Minibinder substitutions against a frog methyltransferase domain

An isoleucine on a strand of the target sits in the middle of this site, flanked by nonpolar side chains and by backbone groups that can pair with another strand. The target is a methyltransferase type 11 domain-containing protein from Hyloidea, and the binder has 78 residues. All structures and binding effects here are computed, judged from how a prediction model rates the interface, and none is measured.

Target: MTEPIDLPPADCIINVCLLDIISNDQDDFIRNLRKFSKLLKPGGHFIFIGLLGITCFTLHKEKFHMLTYNEDFVRKAFIGEGFTIDFCEVKKRTAESDLTDYKGVIFIAAHKQK

Starting binder: QTLLERYARLLLDSDRILVTNDPRDIVAIPFRDPSGREVTVFAPEPFGLLFDGERDRDDVPREFYERAFEIYERVLGR

This is the structural model for those sequences.
Amino acid sequence: MTEPIDLPPADCIINVCLLDIISNDQDDFIRNLRKFSKLLKPGGHFIFIGLLGITCFTLHKEKFHMLTYNEDFVRKAFIGEGFTIDFCEVKKRTAESDLTDYKGVIFIAAHKQK
Amino acid sequence: QTLLERYARLLLDSDRILVTNDPRDIVAIPFRDPSGREVTVFAPEPFGLLFDGERDRDDVPREFYERAFEIYERVLGR
Repeated sequence: MTEPIDLPPADCIINVCLLDIISNDQDDFIRNLRKFSKLLKPGGHFIFIGLLGITCFTLHKEKFHMLTYNEDFVRKAFIGEGFTIDFCEVKKRTAESDLTDYKGVIFIAAHKQK
Repeated sequence: QTLLERYARLLLDSDRILVTNDPRDIVAIPFRDPSGREVTVFAPEPFGLLFDGERDRDDVPREFYERAFEIYERVLGR
């Protein structure tokens, strides 16, 4: 990931399965979460979509290695980075495909103090 | 018009789509919601194509975006 992203400060970030793909391990996940959190305005919100129990995802014939983690890890990561969790939902996987191996989807809405 | 179609229209109308060079391209799409809030969507580049009529056949996470925007409206959309 290139470091110089010139984005406006955000009232909300919506992160769709990105931390899973770009993070090499759980410590790297936390470092990346911290980098994204710095793009938020005070009191900003973070909506996170992640794939639980995944190792890979194939899209358009391209295979992406994905960081494997569970709900407990993600909740602790957000709390440890100073977020308050407003909403957390885990949905079991309903679609069957040989393109990916995830077991569930986690959705988190969280915010940082103003 | 569905909630997803409404937000995807805002995303597609953004003139500030940013793609980073990484082993897998990353899309960052800043936009303003109808209330003027600054929102940025981050996704892997293949996940950033919300409205390809072909995506359901490839298990693209259309439902992830639909649910994400539902949650957005629940938490922020007042």

That isoleucine is target I14. Binder strand 3 pairs with the backbone around it, while helix 2 covers nearby nonpolar residues. Each round makes three binder substitutions in the reference, meaning the best design so far, so individual causes can only be inferred.

Round 1 makes E38L and V39Q in strand 3 and P46D in the following loop. E38 pairs with the target backbone at D11 and C12, V39 touches target C12 and I14, and P46 touches target L59 and F64. Scoring places the variant far below the reference in predicted binding. No reliable pose emerges, possibly because polar groups replace two nonpolar contacts.

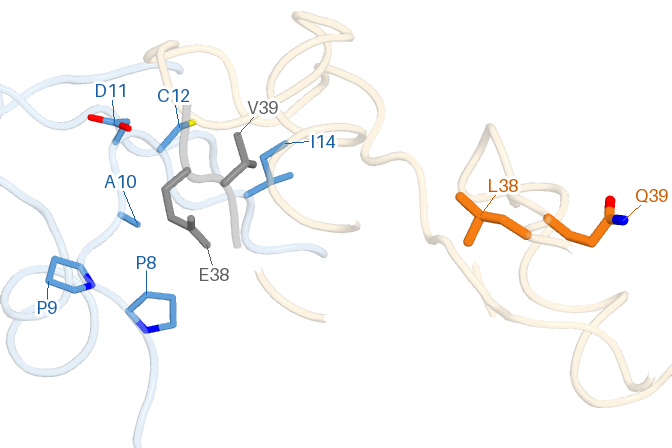
E38L and V39Q overlaid on the reference pose near target D11, C12 and I14, with old side chains gray, new ones orange and target residues blue. Dashes in these pictures mark polar contacts in a single prediction; the description keeps to bonds found in a majority of the models.

Round 2 tries F47Y in that loop, with Y65E and I71P in helix 2. F47 meets target C17, F57 and L59, Y65 meets target V16, and I71 meets target F87 and F107. In this binder, the set is predicted to reduce binding sharply. The model cannot place it with confidence. Proline may break the helix, and glutamate is a poor partner for valine.

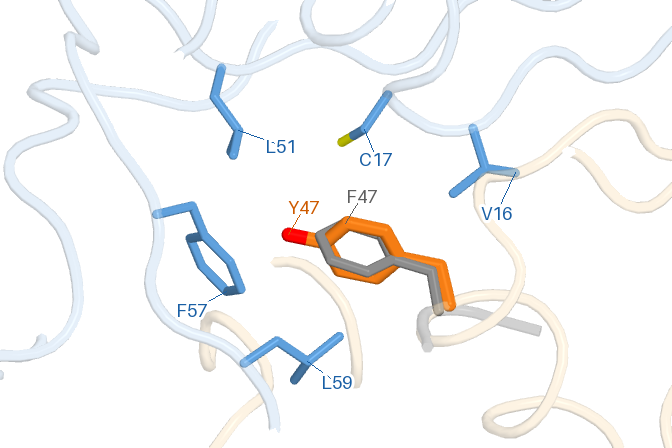
F47Y beside target C17, F57 and L59.

Round 3 combines P23R and S35D, at loop positions without lasting target contact, with A43V in strand 3, where alanine grazes target V16 and L18. The variant is expected to bind about as well as the reference. R23 hydrogen bonds to target I21, S23, N24 and H65, and V43 rests on target V16. Contacts with target P8, F57 and L59 are lost elsewhere, perhaps cancelling the gains.

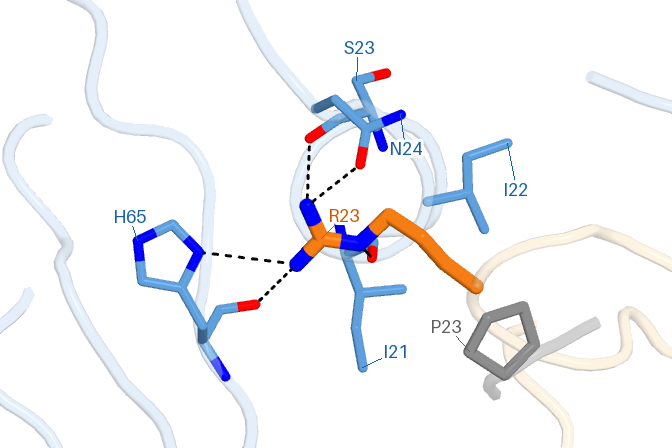
P23R near target I21, S23, N24 and H65, with the old binder overlaid on the new pose.

Round 4 brings L18G in strand 1, and E63Y and F69Y in helix 2. L18 touches target L7, E63 brushes target Y102, and F69 touches target I14. Predicted binding falls below the reference. The pose shifts, and Y63 hydrogen bonds to target K91 and lies against target F107. G18 and Y69 hold no steady contact, so the lost nonpolar packing may outweigh that addition.

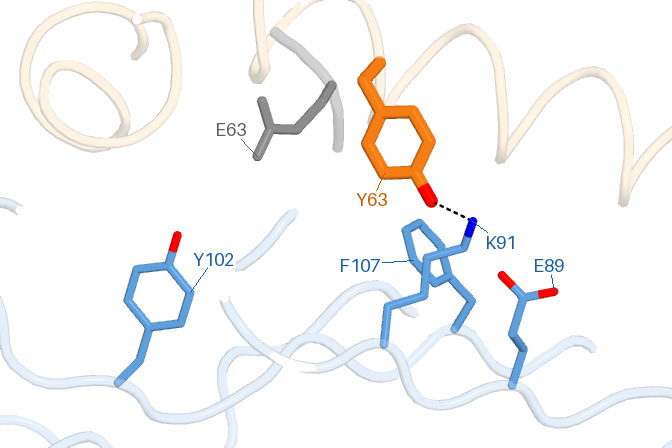
E63Y near target K91, Y102 and F107.

Round 5 tests I26E in strand 2, P44I in strand 3 and D59N in helix 2. I26 lies against target L18 and I22, P44 against target C17, L18 and I21, and D59 just reaches target F57 and L99. Together they are predicted to weaken binding greatly. No dependable pose results. Burying glutamate against two aliphatic residues would be costly, and the proline's shape may matter too.

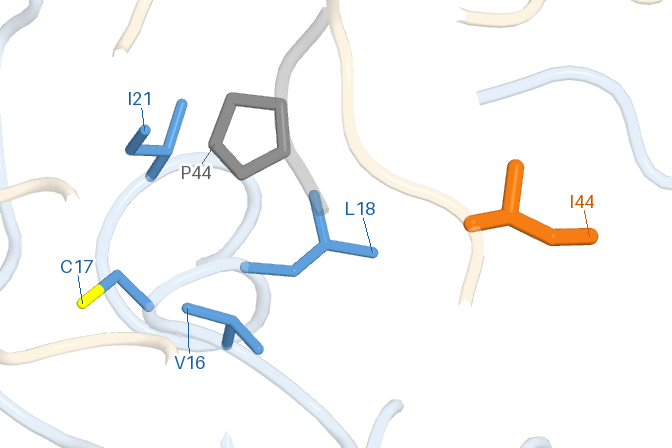
P44I overlaid on the reference pose by target C17, L18 and I21.

Round 6 makes the loop substitutions R16H and R24P, plus F42Y in strand 3. R16 grazes target P8, while R24 touches target I21 and F64 and hydrogen bonds to the former's backbone. F42 pairs with the target strand and nestles among target L7, I13, N15, L18, F36 and L39. The model expects a much poorer binder and finds no convincing pose. A hydroxyl in that greasy pocket is one suspect, and a loop stiffened by proline is another.

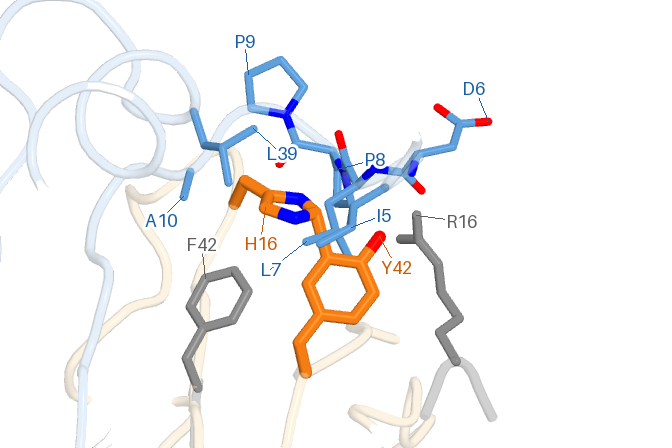
F42Y and R16H overlaid on the reference pose near target L7, P8 and L39.

Round 7 tries R24Q, R57E and Y65L. R24 touches target I21 and F64, loop residue R57 has no regular partner, and Y65 covers target V16. Scoring puts predicted binding above the reference, and all three are carried forward. Q24 keeps its packing but loses the backbone hydrogen bond, L65 only skims target V16, and E57 makes no steady contact. These contacts do not explain the gain.

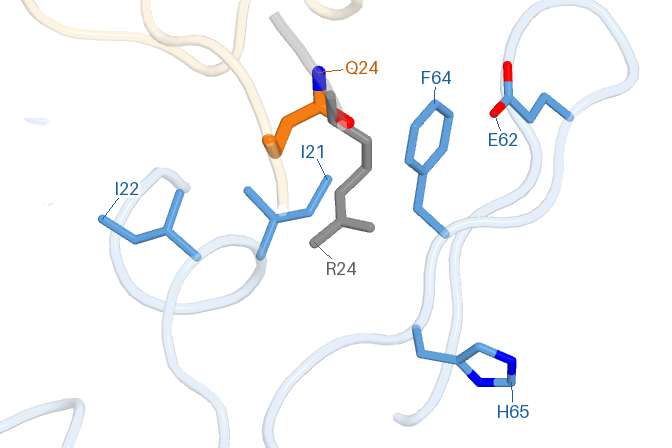
R24Q beside target I21 and F64.

Round 8 changes helix 2 with R67K, A68Q and Y72W. R67 forms a salt bridge with target E89 and touches target F107, A68 faces target I49, and Y72 covers target C12 and I47. The trio is predicted to cut binding severely, and the pose is uncertain. A buried amide at 68 or an oversized ring at 72 could disturb this nonpolar face.

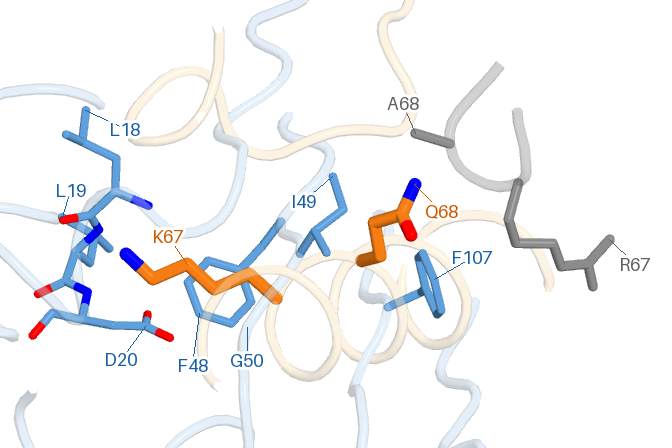
R67K and A68Q overlaid on the reference pose near target I49 and F107.

Round 9 combines N21L, P44D and P46F. Loop residue N21 brushes target T2 and I22, P44 sits on target C17, L18 and I21, and P46 on target L59 and F64. This variant is expected to be far less able to bind, with no trustworthy pose. Both replacements for P44, one nonpolar and one charged, accompany large losses, which suggests that proline's geometry matters.

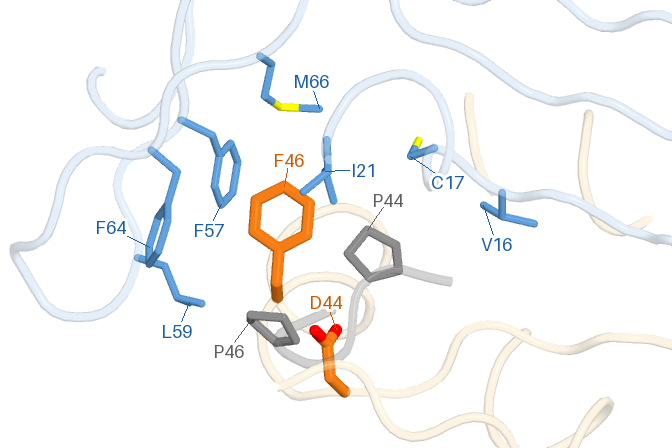
P46F and P44D near target C17, I21, L59 and F64.

Round 10 makes V19T in strand 1 and the loop substitutions N21D and R55E. Of the old residues, only N21 reaches the target, lightly, at T2 and I22. Modelled binding comes out below the reference. T19 and E55 remain without partners, while D21 lands beside target E3, where like charges probably repel.

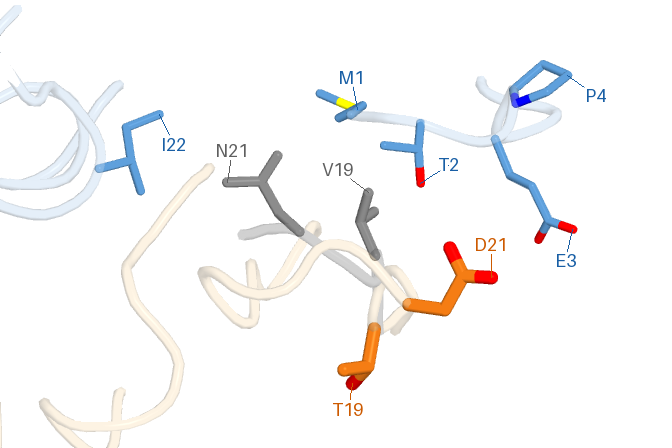
V19T and N21D near target T2, E3 and I22.

Round 11 tests R9E in helix 1, with E38D and A43V. R9 has no steady contact, E38 pairs with the target backbone at D11 and C12, and A43 grazes target V16 and L18. The set is predicted to boost binding and becomes the reference. D38 keeps the pairing and gains a salt bridge to target K41, despite sitting near the acidic target D11. V43 packs against target V16, and E9 stays clear. The salt bridge is a plausible contributor, since A43V also appears in round 3 without a net gain.

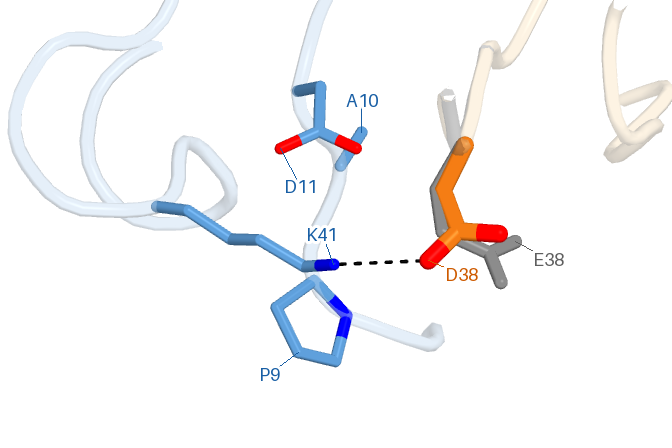
E38D near target D11 and K41.

Round 12 brings I17T in strand 1, with V60F and Y72H in helix 2. I17 touches target L7, V60 has no regular contact, and Y72 covers target C12 and I47. The variant is expected to bind less well. T17 and H72 keep the same partners, and F60 merely brushes target F57. Smaller, more polar side chains may cover those nonpolar spots less effectively.

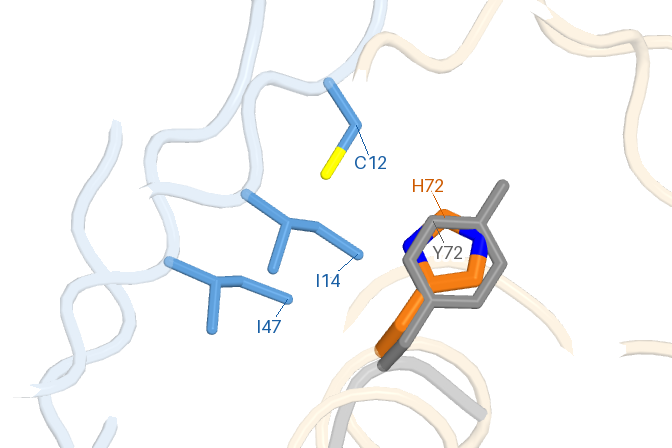
Y72H beside target C12, I14 and I47.

Round 13 tries S35D and E54G, in loops away from the target, and F64M in helix 2. Binder F64 fits among target C17, I49, L51 and V105. Scoring ranks it under the reference for predicted binding. M64 loses target V105, and the loop positions still touch nothing. Methionine probably fills the space less well than a ring, though glycine could also loosen the binder.

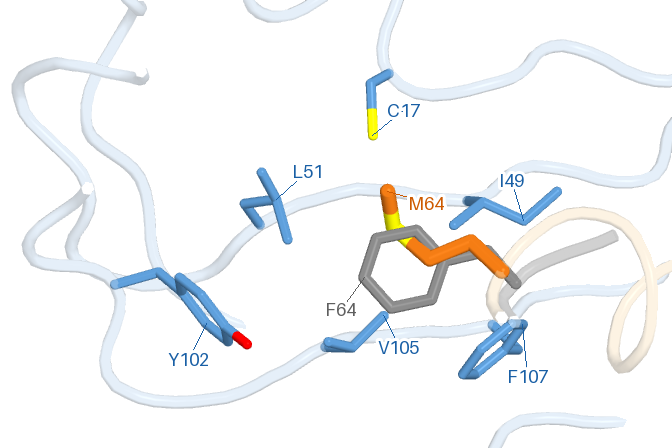
F64M among target C17, I49, L51 and V105.

Round 14 combines F42Y, F47R and A68V. F42 occupies the pocket by target F36 and L39, F47 lies on target C17, F57 and L59, and A68 faces target I49. The computed effect is a steep drop in binding, with no credible pose. The tyrosine is again suspect, and arginine puts a charge on a nonpolar patch.

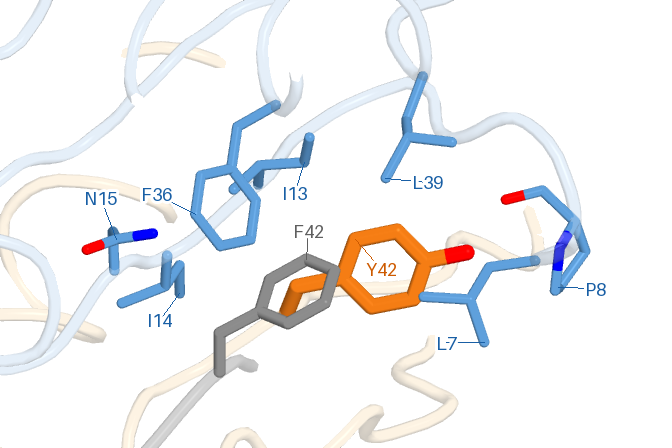
F42Y overlaid on the reference pose by target I13, F36 and L39.

Round 15 makes P23D, F64D and L65I. In the current reference, P23 touches target I22, F64 sits among target C17, I49, L51 and V105, and L65 touches target V16. The variant is predicted to be much less able to bind. D64 forms a salt bridge with target K91 but gives up target C17, I49 and L51. D23 only grazes target N24, and I65 retains target V16. As in round 13, losing the ring looks costly, and an ion pair apparently cannot replace it.

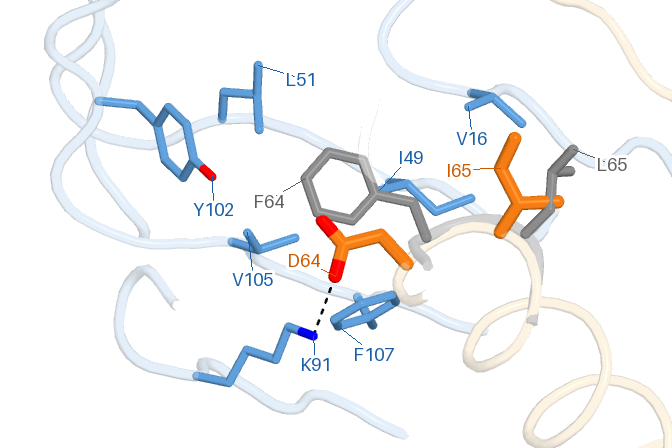
F64D and L65I near target V16, I49, L51 and K91.

Round 16 tests P23F, P46D and Y72R. P23 touches target I22, P46 touches target F64, and Y72 touches target C12 and I47. Predicted binding lands far below the reference, and the binder cannot be confidently placed. Two charges now face nonpolar surfaces, although the loop may also need P46 for its shape.

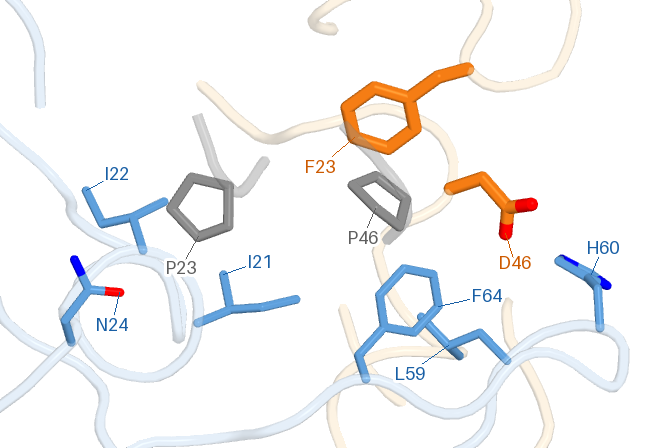
P23F and P46D overlaid on the reference pose near target I22, L59 and F64.

Round 17 tries V19L, I26A and R55S. V19 skims target L7, I26 spans target M1, L18 and I22, and R55 has no steady partner. These are predicted to reduce binding. A26 keeps only target L18, L19 and S55 make no lasting contact, and binder V39 loses target C12. Alanine is probably too small to cover this patch.

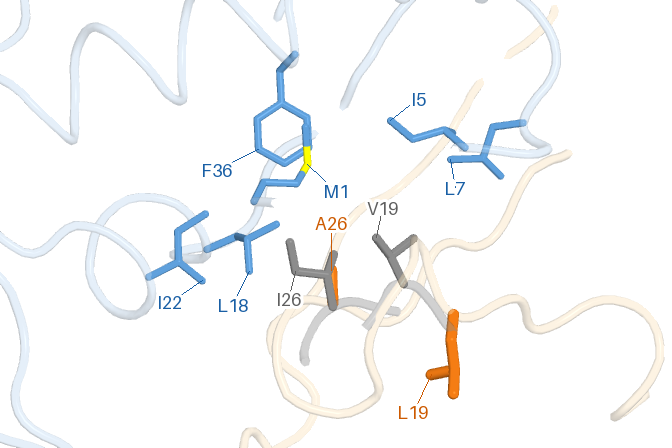
I26A and V19L near target M1, L7, L18 and I22.

Round 18 combines Q24Y, V39T and F42Y. Q24 touches target I21 and F64, V39 touches target C12 and I14, and F42 fills its pocket while pairing with target I14 and V16. The variant is expected to bind far less well. The strand slips two residues, so Y42 pairs with target C12 and I14 and hydrogen bonds to the backbone of target P8. T39 moves to target D11, and Y24 takes over target L18 and F36. All three F42Y variants fare badly, suggesting that the pocket disfavors a hydroxyl, though none isolates it.

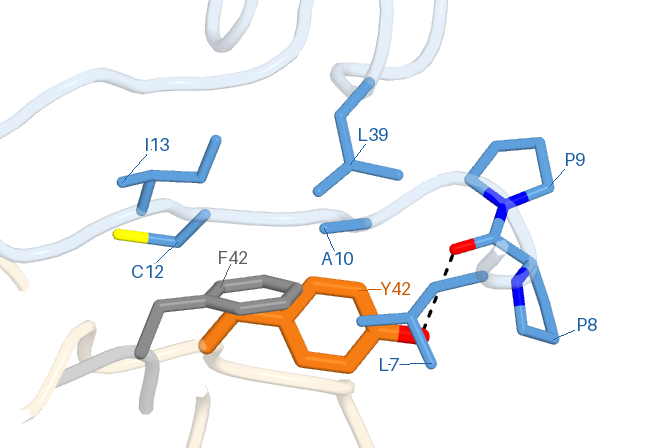
F42Y near target L7, P8, C12 and L39, with the old binder overlaid on the new pose.

Round 19 makes F42W, A68L and V75I. F42 sits in its pocket, A68 faces target I49, and V75 in helix 2 grazes target H45, D86, F87 and A109. Scoring leaves predicted binding about level with the reference, which is retained. W42 preserves the strand pairing and reaches target I5, L68 touches target I14, I47 and I49, and I75 meets target A109. The salt bridge to target K41 and contacts by binder A28 and F64 are lost, perhaps offsetting this. Bulk alone therefore seems not to explain the earlier losses at 42 and 68.

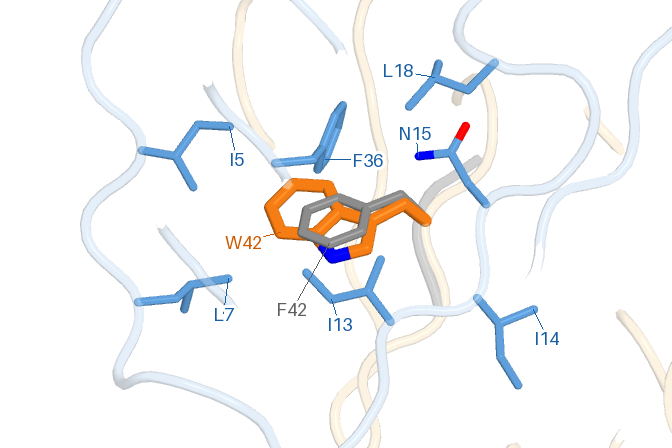
F42W among target I5, L7, I13 and F36.

The best design overall comes from round 11 and carries R9E, R24Q, E38D, A43V, R57E and Y65L. It is predicted to bind better than the start, with a confidently modelled interface.

Final binder: QTLLERYAELLLDSDRILVTNDPQDIVAIPFRDPSGRDVTVFVPEPFGLLFDGERDEDDVPREFLERAFEIYERVLGR

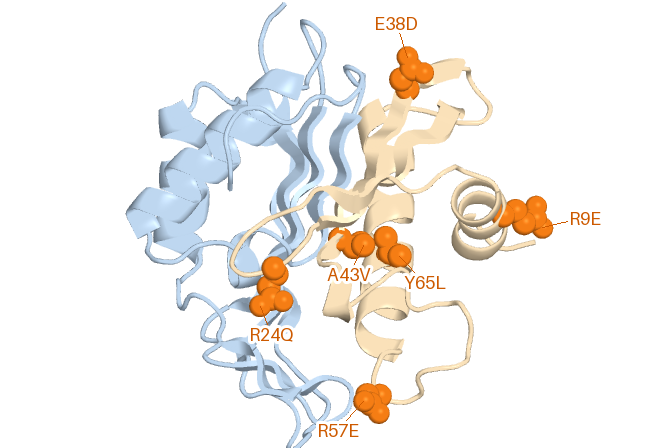
The final complex, with the target pale blue, the binder pale orange and side chains that differ from the start as orange spheres.

The predictions favor a binder whose residues 38, 40 and 42 pair in register with the target backbone from D11 to V16, surrounded by nonpolar packing. That means phenylalanine, or possibly tryptophan, at 42, phenylalanine at 47 and 64, tyrosine at 72, and aliphatic side chains at 26, 39, 43, 65, 68 and 71. The prolines at 44 and 46 look worth keeping. Charges suit the rim, where binder D38 meets target K41 and binder R67 meets target E89. The predictions argue against tyrosine at 42, charged or polar groups on the nonpolar patches, smaller side chains at 26 and 64, proline within helix 2, and an acid beside target E3.